Scientist: A helical tryptophan, with lysines nearby, marks this site on ChaB, a putative cation transport regulator. The target sequence is MPYKDNASLPDAVQHVLPEHAQAIYREAFNHAWEEYKHASDRRGDQGREETAHKVAWSAVKQTYKKGDDDKWHPK

The starting antibody Fv is VH: EVKLQQSGAELARPGTSVKLSCKASGYTFTSNDMQWIKQRPGQGLEWIGAVPPSSGSVRFSQKFKGKATLTADKSSSTAYMQLSSLSSEDSAVYFCARGGPPEEIYFLGYLDYWGQGTSVTVSA VL: DIVMTQSQKFMSTSIGDRVSITCKASQNVDLLLAWYQQKPGQSPKLLIYSRTKRHTGVPDRFIGSESGTDFTLTISNMQSEDLADYFCQQRHKSPYAFGAGTKLELK

Folding the sequences together gives this model.
């Protein structure tokens, strides 16, 4: 399910990502959600949602890294 | 082989404090957060909060803010919960359970291993 | 806060039956829905995560499914060791609320 704003992201994502990284996550998720809409037919939306979350984290990891404070910071 | 070993039963008087422990083994303690859950008879399970051992940056259910203090000691691989200003409503079994990091939430089951529980009884 | 409602506190069943335990979320919980089993005197054990995925070692007879915000744990071919309390939990928004639980009993 696409995310309308950063506040709609899972708590765990919001807790660890700064606002700009949350925007990257959300935009990558929403784009992947649309790309995988047909691949989910046999398994409902689980495969689609899981894939979109993986893509979203991959997008964040391109420019952010996890710090010793368990929060994500620009590389 | 993951094991969470909790401290023994507590008998306490109203208005006092107790500190519960949860010793982890079989995994890298800092790779997961530790979560705490309350279970009163007939009341089901209540999520209290979570502590990541690396940062100590706790999250709480609003109901338990000011009641529970969550800490972790990396050197002993032990998580702690202190309950303050005890009342009869605090009488329950308290569980620790291992949570996963946010980037792996969809691969790793959240709360995949639980301690055996610690009974706290508050009586006058 | 997200409320998780398990409307059936008790369910009577027989060995070999197909039994379904329901859980309703008050709002969207994303993939972040799990089921736990708790036997008397024991701590809870994770059964299902991400709405439908079985945790390691969980028998194939445990099946998670969903429709919108309505979630179902189905036990096909119920066994004696399946007599327990079952809890749903959401982890989308803090506090990570549990349902009140459903106890399976023999008829």
């Amino acid at each position: 399910m696409p995310y309308k704003d950063n506040a709609s992201l899972p708590d765990a994502v919001q807790h660890v990502l700064p606002e700009h990284a949350q925007a990257i996550y959300r935009e990558a998720f929403n784009h992947a959600w649309e790309e995988y809409k047909h691949a989910s037919d046999r398994r409902g939306d689980q495969g689609r949602e899981e894939t979109a979350h993986k893509v979203a984290w991959s997008a964040v990891k391109q420019t952010y890294k996890k710090g010793d404070d368990d929060k994500w910071h620009p590389k | 082989e993951v094991k969470l070993q909790q401290s023994g039963a507590e008998l306490a008087r109203p208005g006092t404090s107790v500190k519960l422990s949860c010793k982890a083994s079989g995994y890298t303690f800092t790779s997961n957060d530790m979560q705490w859950i309350k279970q009163r008879p007939g009341q089901g399970l209540e999520w209290i909060g979570a502590v990541p051992p690396s940062s100590g940056s706790v999250r709480f259910s609003q109901k338990f803010k000011g009641k529970a203090t969550l800490t972790a000691d990396k050197s002993s691989s032990t998580a702690y919960m202190q309950l303050s200003s005890l009342s009869s409503e605090d009488s329950a079994v308290y569980f620790c359970a291992r949570g996963g990091p946010p980037e792996e939430i969809y691969f790793l089951g959240y709360l995949d291993y639980w301690g055996q529980g610690t009974s706290v009884t508050v009586s006058a | 806060d997200i409320v998780m409602t398990q409307s059936q506190k008790f369910m009577s069943t027989s060995i070999g039956d197909r039994v379904s335990i329901t859980c309703k979320a008050s709002q969207n919980v994303d993939l972040l829905l799990a089921w736990y089993q708790q036997k008397p005197g024991q701590s809870p054990k994770l059964l299902i995560y991400s709405r439908t995925k079985r945790h390691t070692g969980v028998p194939d007879r445990f099946i998670g499914s969903e429709s919108g915000t309505d979630f179902t744990l189905t036990i096909s071919n119920m066994q004696s060791e399946d007599l327990a309390d079952y809890f749903c939990q959401q982890r989308h928004k803090s506090p990570y609320a549990f349902g009140a639980g459903t106890k399976l009993e023999l008829k």

Colleague: Every structure and outcome here is predicted, and none is measured. HC and LC mark the binder's heavy and light chains, each numbered sequentially, and unmarked residues are the target's. Each trial mutates the template, the best design so far.

Scientist: What does HC Glu104Ser do in CDR-H3, where the glutamate has no steady target contact?

Colleague: It ranks lower, with no reliable pose. Contacts don't explain this, though the glutamate may support the loop's shape.

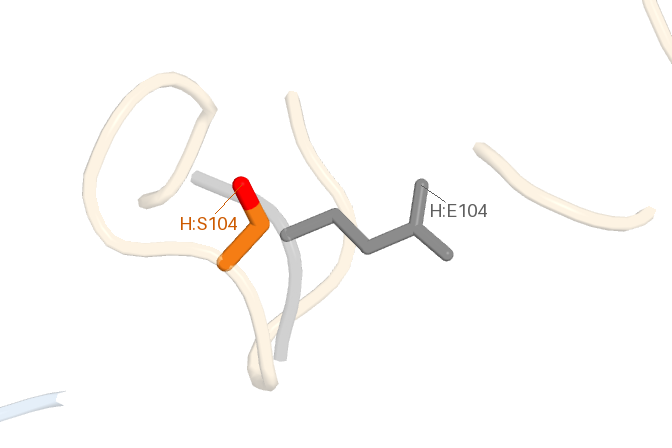
HC Glu104Ser has no target residue near enough to draw; close-ups show old side chains gray, new ones orange and target residues blue. Here and below, any dashes link polar atoms that lie close in one sampled model; the text counts only contacts that most of the models share.

Scientist: Next come HC Pro52Phe, HC Leu108Phe and LC Lys93Arg. The proline grazes Asp70, the leucine has no steady partner, and the lysine lies against Asp11 and hydrogen-bonds to the Ala7 and Leu9 backbone.

Colleague: The combination comes out ahead in the prediction and becomes the template. HC Phe52 packs against His15, HC Phe108 brushes Ala12, and LC Arg93 bonds to the Ser8 backbone. Added aromatic surface may help, but no mutation is isolated.

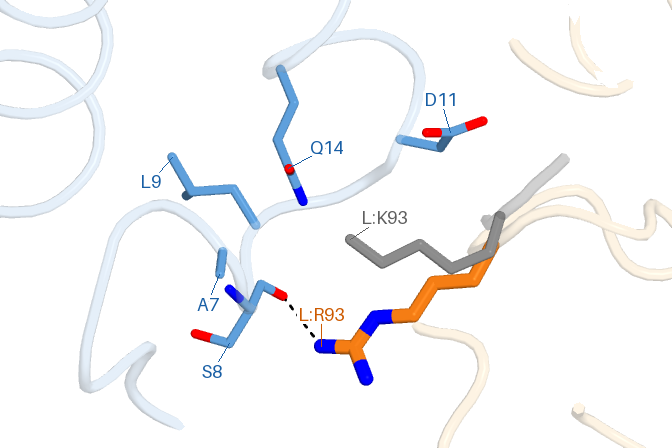
LC Lys93Arg is shown with Ala7, Ser8, Leu9, Asp11 and Gln14.

Scientist: HC Tyr106 rests against Glu50 and Lys54. How does HC Tyr106Trp fare?

Colleague: It comes out behind in the prediction and finds no dependable pose. The larger ring may not fit beside that helix.

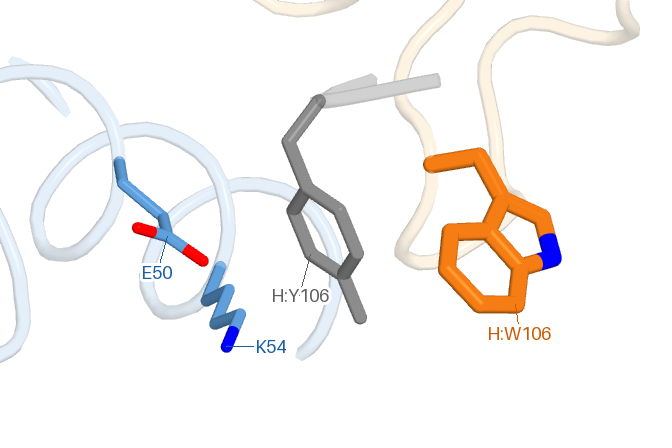
HC Tyr106Trp is shown with Glu50 and Lys54.

Scientist: And HC Tyr106Pro, replacing the same ring against Glu50 and Lys54?

Colleague: That ranks higher and is carried forward. Proline only grazes Glu50, so the tyrosine's packing seems dispensable. A compact residue that restricts the backbone may suit this loop.

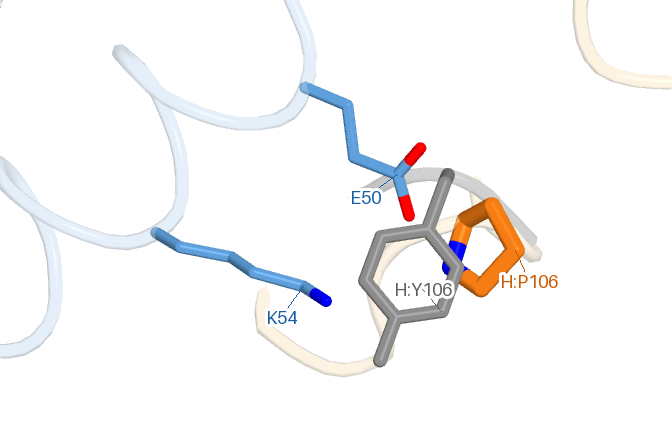
HC Tyr106Pro is shown with Glu50 and Lys54.

Scientist: Take HC Ser54Arg, HC Glu103Asp and HC Ile105Asn together. The serine skims His15 and Asp69 through Lys71. The glutamate lies against Trp57 and Trp72 and salt-bridges Lys66, while the isoleucine covers Glu50, His53 and Lys54.

Colleague: The variant ranks far lower. The arginine pairs with Asp70 but approaches the positive Lys66, the aspartate merely rests on Lys66, and the asparagine hardly reaches the helix. Lost CDR-H3 packing plausibly outweighs the new salt bridge.

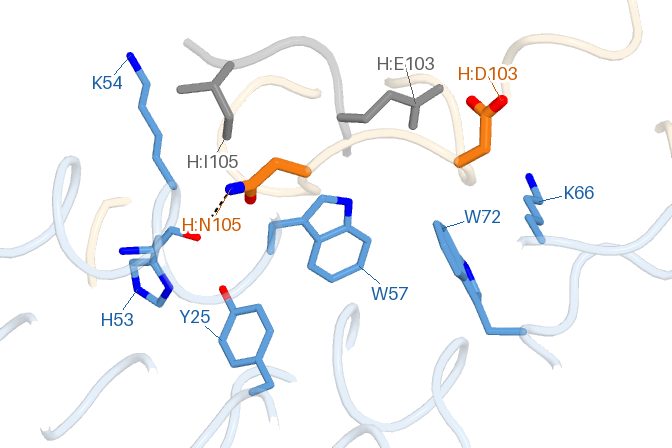
HC Glu103Asp and HC Ile105Asn appear near His53, Lys54, Trp57, Lys66 and Trp72, with the old binder laid onto the new pose.

Scientist: What about HC Phe52Pro, HC Pro102Ala and LC Arg51Ala? The phenylalanine meets His15, and the arginine pairs with Glu49. HC Pro102 nestles against Ala12, Val16 and Trp57, its backbone bonding to Trp57.

Colleague: They fall far behind in the prediction, without a credible pose. Nonpolar surface and a salt bridge go at once, so the cost can't be divided.

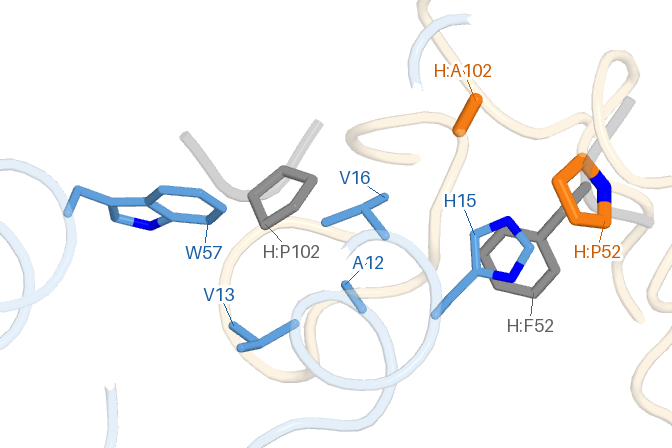
HC Pro102Ala and HC Phe52Pro appear near Ala12, His15, Val16 and Trp57, with the variant laid onto the earlier pose.

Scientist: Now HC Ser54Pro, HC Pro102Ser and LC Tyr96Ile. HC Ser54 skims the Asp70 region, HC Pro102 sits by Val16 and Trp57, and the tyrosine leans on Asp11.

Colleague: This set ranks much lower. HC Pro54 meets Asp70, but the other new residues hold no steady contact. The pose shifts, and HC Glu103 leaves Trp57 and Trp72. A polar serine probably suits the nonpolar patch poorly, though it isn't tested alone.

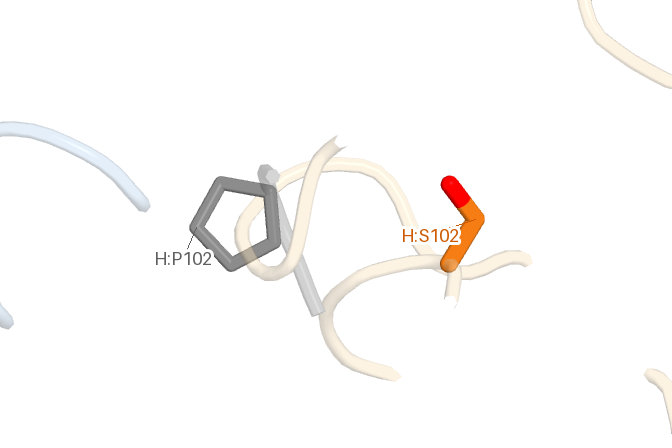
HC Pro102Ser is shown with the old binder laid onto the new pose and no target residue near enough to draw.

Scientist: How about HC Phe108Met, LC Ser94Leu and LC Tyr96Ala? The phenylalanine now grazes His53, the serine's backbone bonds to Asp11, and the tyrosine rests on that aspartate.

Colleague: The prediction puts them well behind. The methionine reaches Ala12 and Val13, the leucine keeps the backbone bond, and the alanine loses Asp11. In the shifted pose HC Pro102 leaves Ala12 and Val16, which may be the real cost.

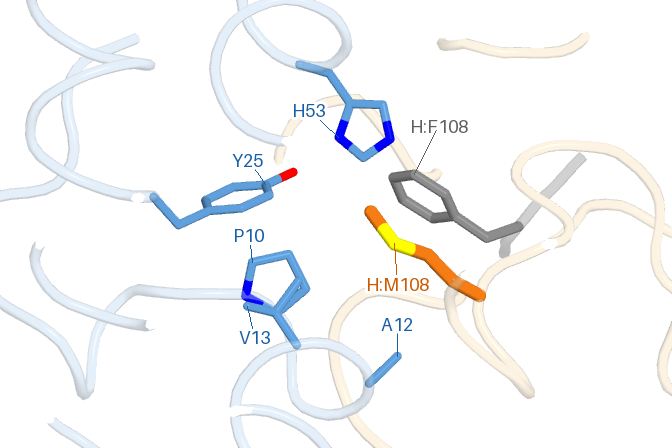
HC Phe108Met is shown with Pro10, Ala12, Val13, Tyr25 and His53.

Scientist: What does HC Glu103Asp do alone, given the glutamate's contacts with Trp57, Trp72 and Lys66?

Colleague: It ranks lower. The aspartate keeps that packing and the salt bridge, so contacts offer no explanation. Its shorter reach may be awkward in this pose.

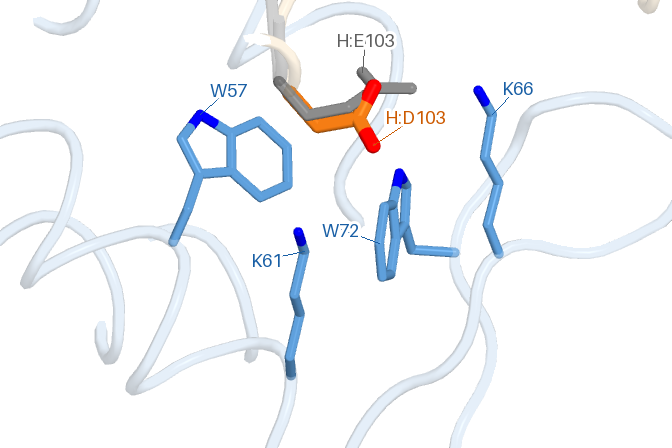
HC Glu103Asp is shown with Trp57, Lys61, Lys66 and Trp72.

Scientist: And HC Ile105Asn alone, where the isoleucine covers Glu50, His53 and Lys54?

Colleague: It comes out far behind in the prediction, with no settled pose. Even charged side chains have nonpolar stems, which isoleucine probably covers better than a polar amide can.

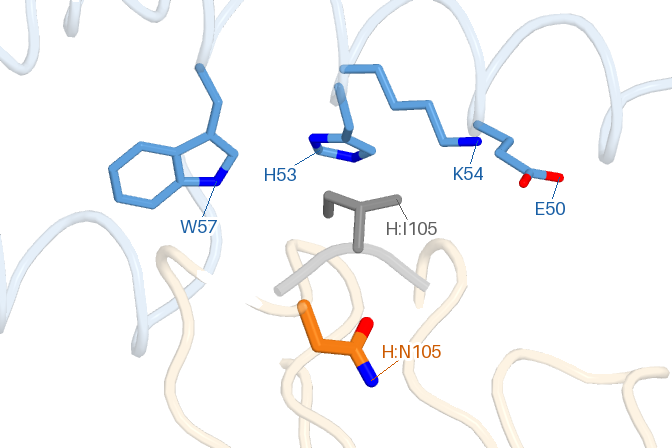
HC Ile105Asn is shown with Glu50, His53, Lys54 and Trp57.

Scientist: In CDR-L1, LC Asp30 hydrogen-bonds to Tyr3 and His53. What happens with LC Asp30Ser?

Colleague: The design ranks lower. Serine bonds to Glu49 and His53 but loses Tyr3, suggesting that the carboxylate is the better acceptor here.

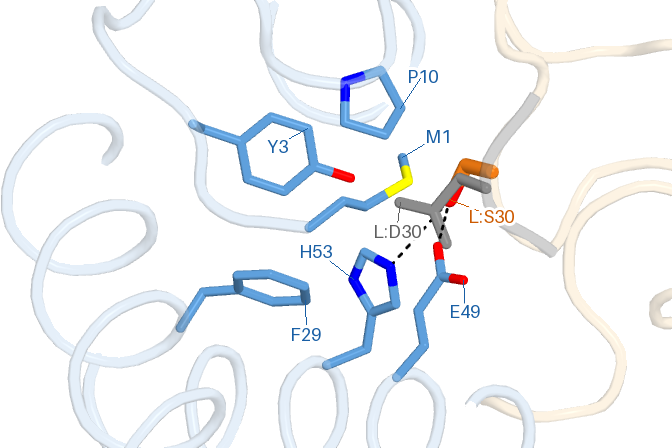
LC Asp30Ser is shown with Tyr3, Glu49, His53 and their neighbours.

Scientist: Suppose HC Ser54Arg and HC Glu103Asp accompany LC Leu31Phe. The serine skims the Asp70 region, the glutamate meets Trp57, Trp72 and Lys66, and the leucine lies on Glu49 and Glu50.

Colleague: Together they rank higher, giving a new template with a shifted pose. HC Arg54 pairs with Asp70, though near Lys66, and LC Phe31 rests on Glu49. HC Asp103 keeps the tryptophans and salt-bridges Lys61 instead. Since that mutation ranks lower alone, its value seems to depend on its companions.

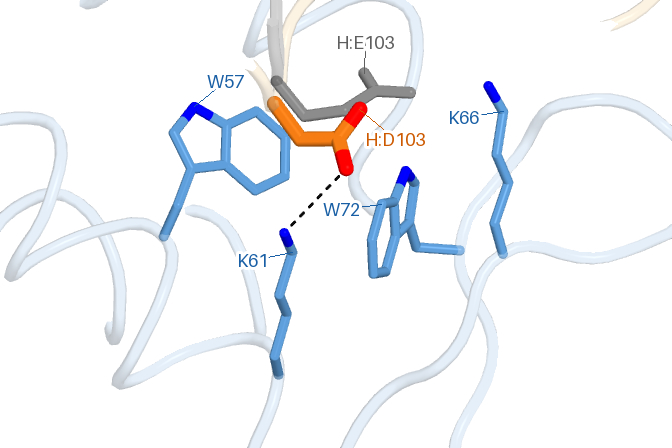
HC Glu103Asp is shown with Trp57, Lys61, Lys66 and Trp72.

Scientist: Then come HC Arg54Gly, LC Leu32Arg and LC Thr52Arg. The arginine meets Asp68 and Asp70, the leucine covers Pro10, and the threonine brushes Gln46.

Colleague: They land far behind in the prediction, and no convincing pose emerges. Removing a salt bridge and placing charge against Pro10 could both contribute.

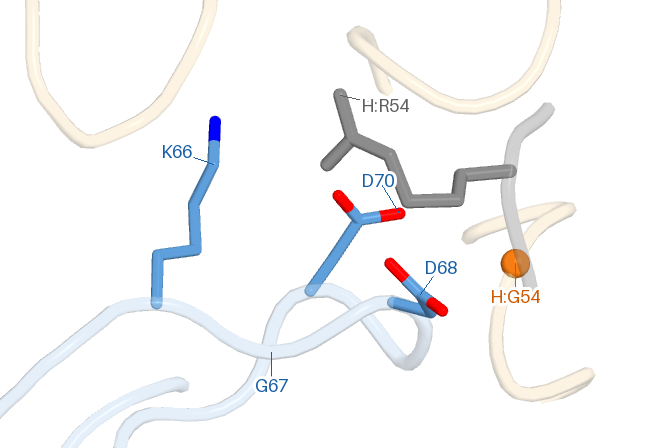
HC Arg54Gly is shown with Lys66, Gly67, Asp68 and Asp70.

Scientist: What about HC Pro102Ala by itself, with the proline against Val16 and Trp57?

Colleague: It ranks lower. Alanine only grazes Trp57 and Lys66, while HC Asp103 loses Trp57 and HC Phe107 loses His53 and Lys54. The proline likely both fills the patch and positions its neighbours.

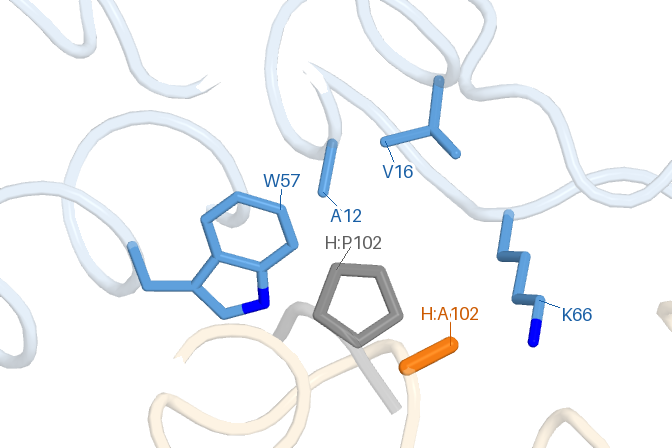
HC Pro102Ala is shown with Ala12, Val16, Trp57 and Lys66.

Scientist: Consider HC Pro102Gly, HC Phe107Asp and LC Phe31Val. The proline meets Val16 and Trp57, HC Phe107 covers His53, Lys54 and Trp57, and LC Phe31 lies on Glu49.

Colleague: That variant ranks far lower and lacks a trustworthy pose. Stripping these rings removes packing surface, and glycine probably loosens the loop.

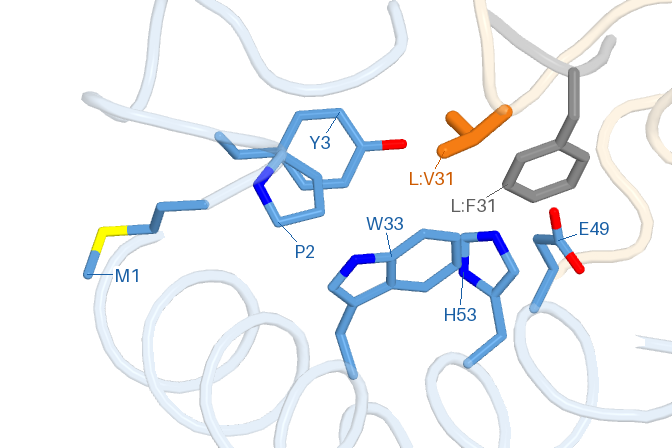
LC Phe31Val is shown with Tyr3, Trp33, Glu49, His53 and their neighbours.

Scientist: How does HC Ile105Asn fare on this template, where the isoleucine lies against Glu50 and Lys54?

Colleague: It comes out behind in the prediction. Asparagine makes no steady contact, and HC Phe107 loses Lys54, again suggesting a need for nonpolar cover.

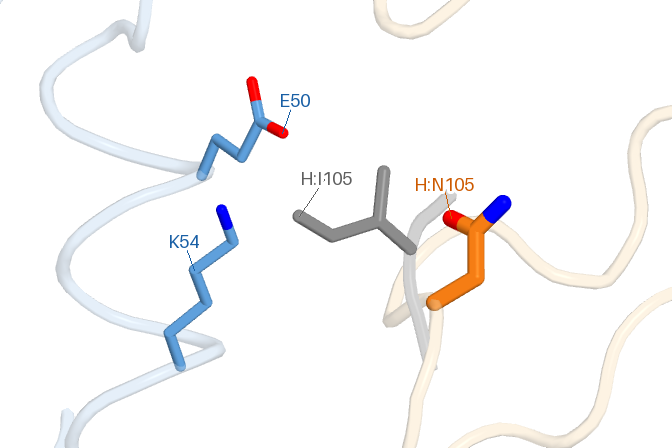
HC Ile105Asn is shown with Glu50 and Lys54.

Scientist: And LC Phe31Tyr, LC Ser50Asn and LC Ser94Thr? The phenylalanine rests on Glu49, LC Ser50 grazes it, and the LC Ser94 backbone bonds to Asp11.

Colleague: The ranking is about level, so the template stays. The tyrosine keeps Glu49, and the asparagine has no steady partner. The threonine adds a hydrogen bond to Asp11 while LC Tyr96 loses its contact there, so small effects may cancel.

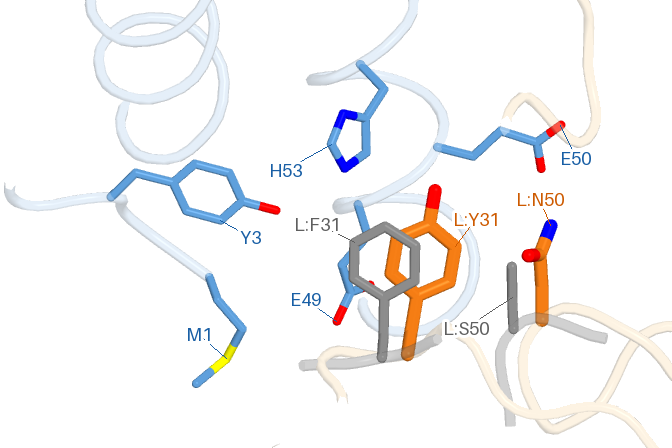
LC Phe31Tyr and LC Ser50Asn are shown with Met1, Tyr3, Glu49, Glu50 and His53.

Scientist: Which design is best overall?

Colleague: The one carrying HC Pro52Phe, Ser54Arg, Glu103Asp, Tyr106Pro and Leu108Phe, with LC Leu31Phe and Lys93Arg. It ranks far higher than the start, and its predicted interface is moderately confident. Its sequence is VH: EVKLQQSGAELARPGTSVKLSCKASGYTFTSNDMQWIKQRPGQGLEWIGAVFPRSGSVRFSQKFKGKATLTADKSSSTAYMQLSSLSSEDSAVYFCARGGPPDEIPFFGYLDYWGQGTSVTVSA VL: DIVMTQSQKFMSTSIGDRVSITCKASQNVDFLLAWYQQKPGQSPKLLIYSRTKRHTGVPDRFIGSESGTDFTLTISNMQSEDLADYFCQQRHRSPYAFGAGTKLELK

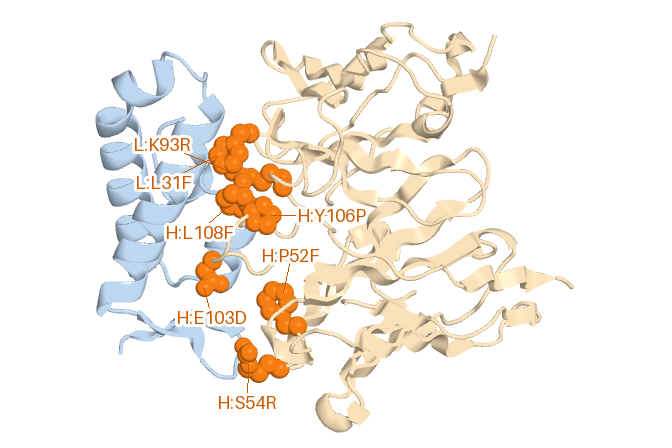
The final complex shows the target pale blue, the binder pale orange and side chains differing from the start as orange spheres.

Scientist: So what does this target want from a binder?

Colleague: The predictions favor nonpolar CDR-H3 packing, with HC Pro102 against Val16 and Trp57, HC Ile105 over Glu50 and Lys54, and compact proline at HC 106. Single mutations support those choices. Less directly, they favor aromatic rings at HC 52 by His15, HC 107 by Trp57, HC 108 by Val13 and LC 31 by Glu49.

Around that core they favor complementary charge: an acid at HC 103 toward Lys61 or Lys66, LC Asp30 toward Tyr3, and basic residues at HC 54, LC 51, LC 53 and LC 93 toward Asp70, Glu49, Glu50 and Asp11, respectively. CDR-L3 also holds Asp11 through backbone hydrogen bonds. The predictions argue against shrinking HC Pro102, asparagine at HC 105, tryptophan at HC 106, and serine at HC 104 or LC 30.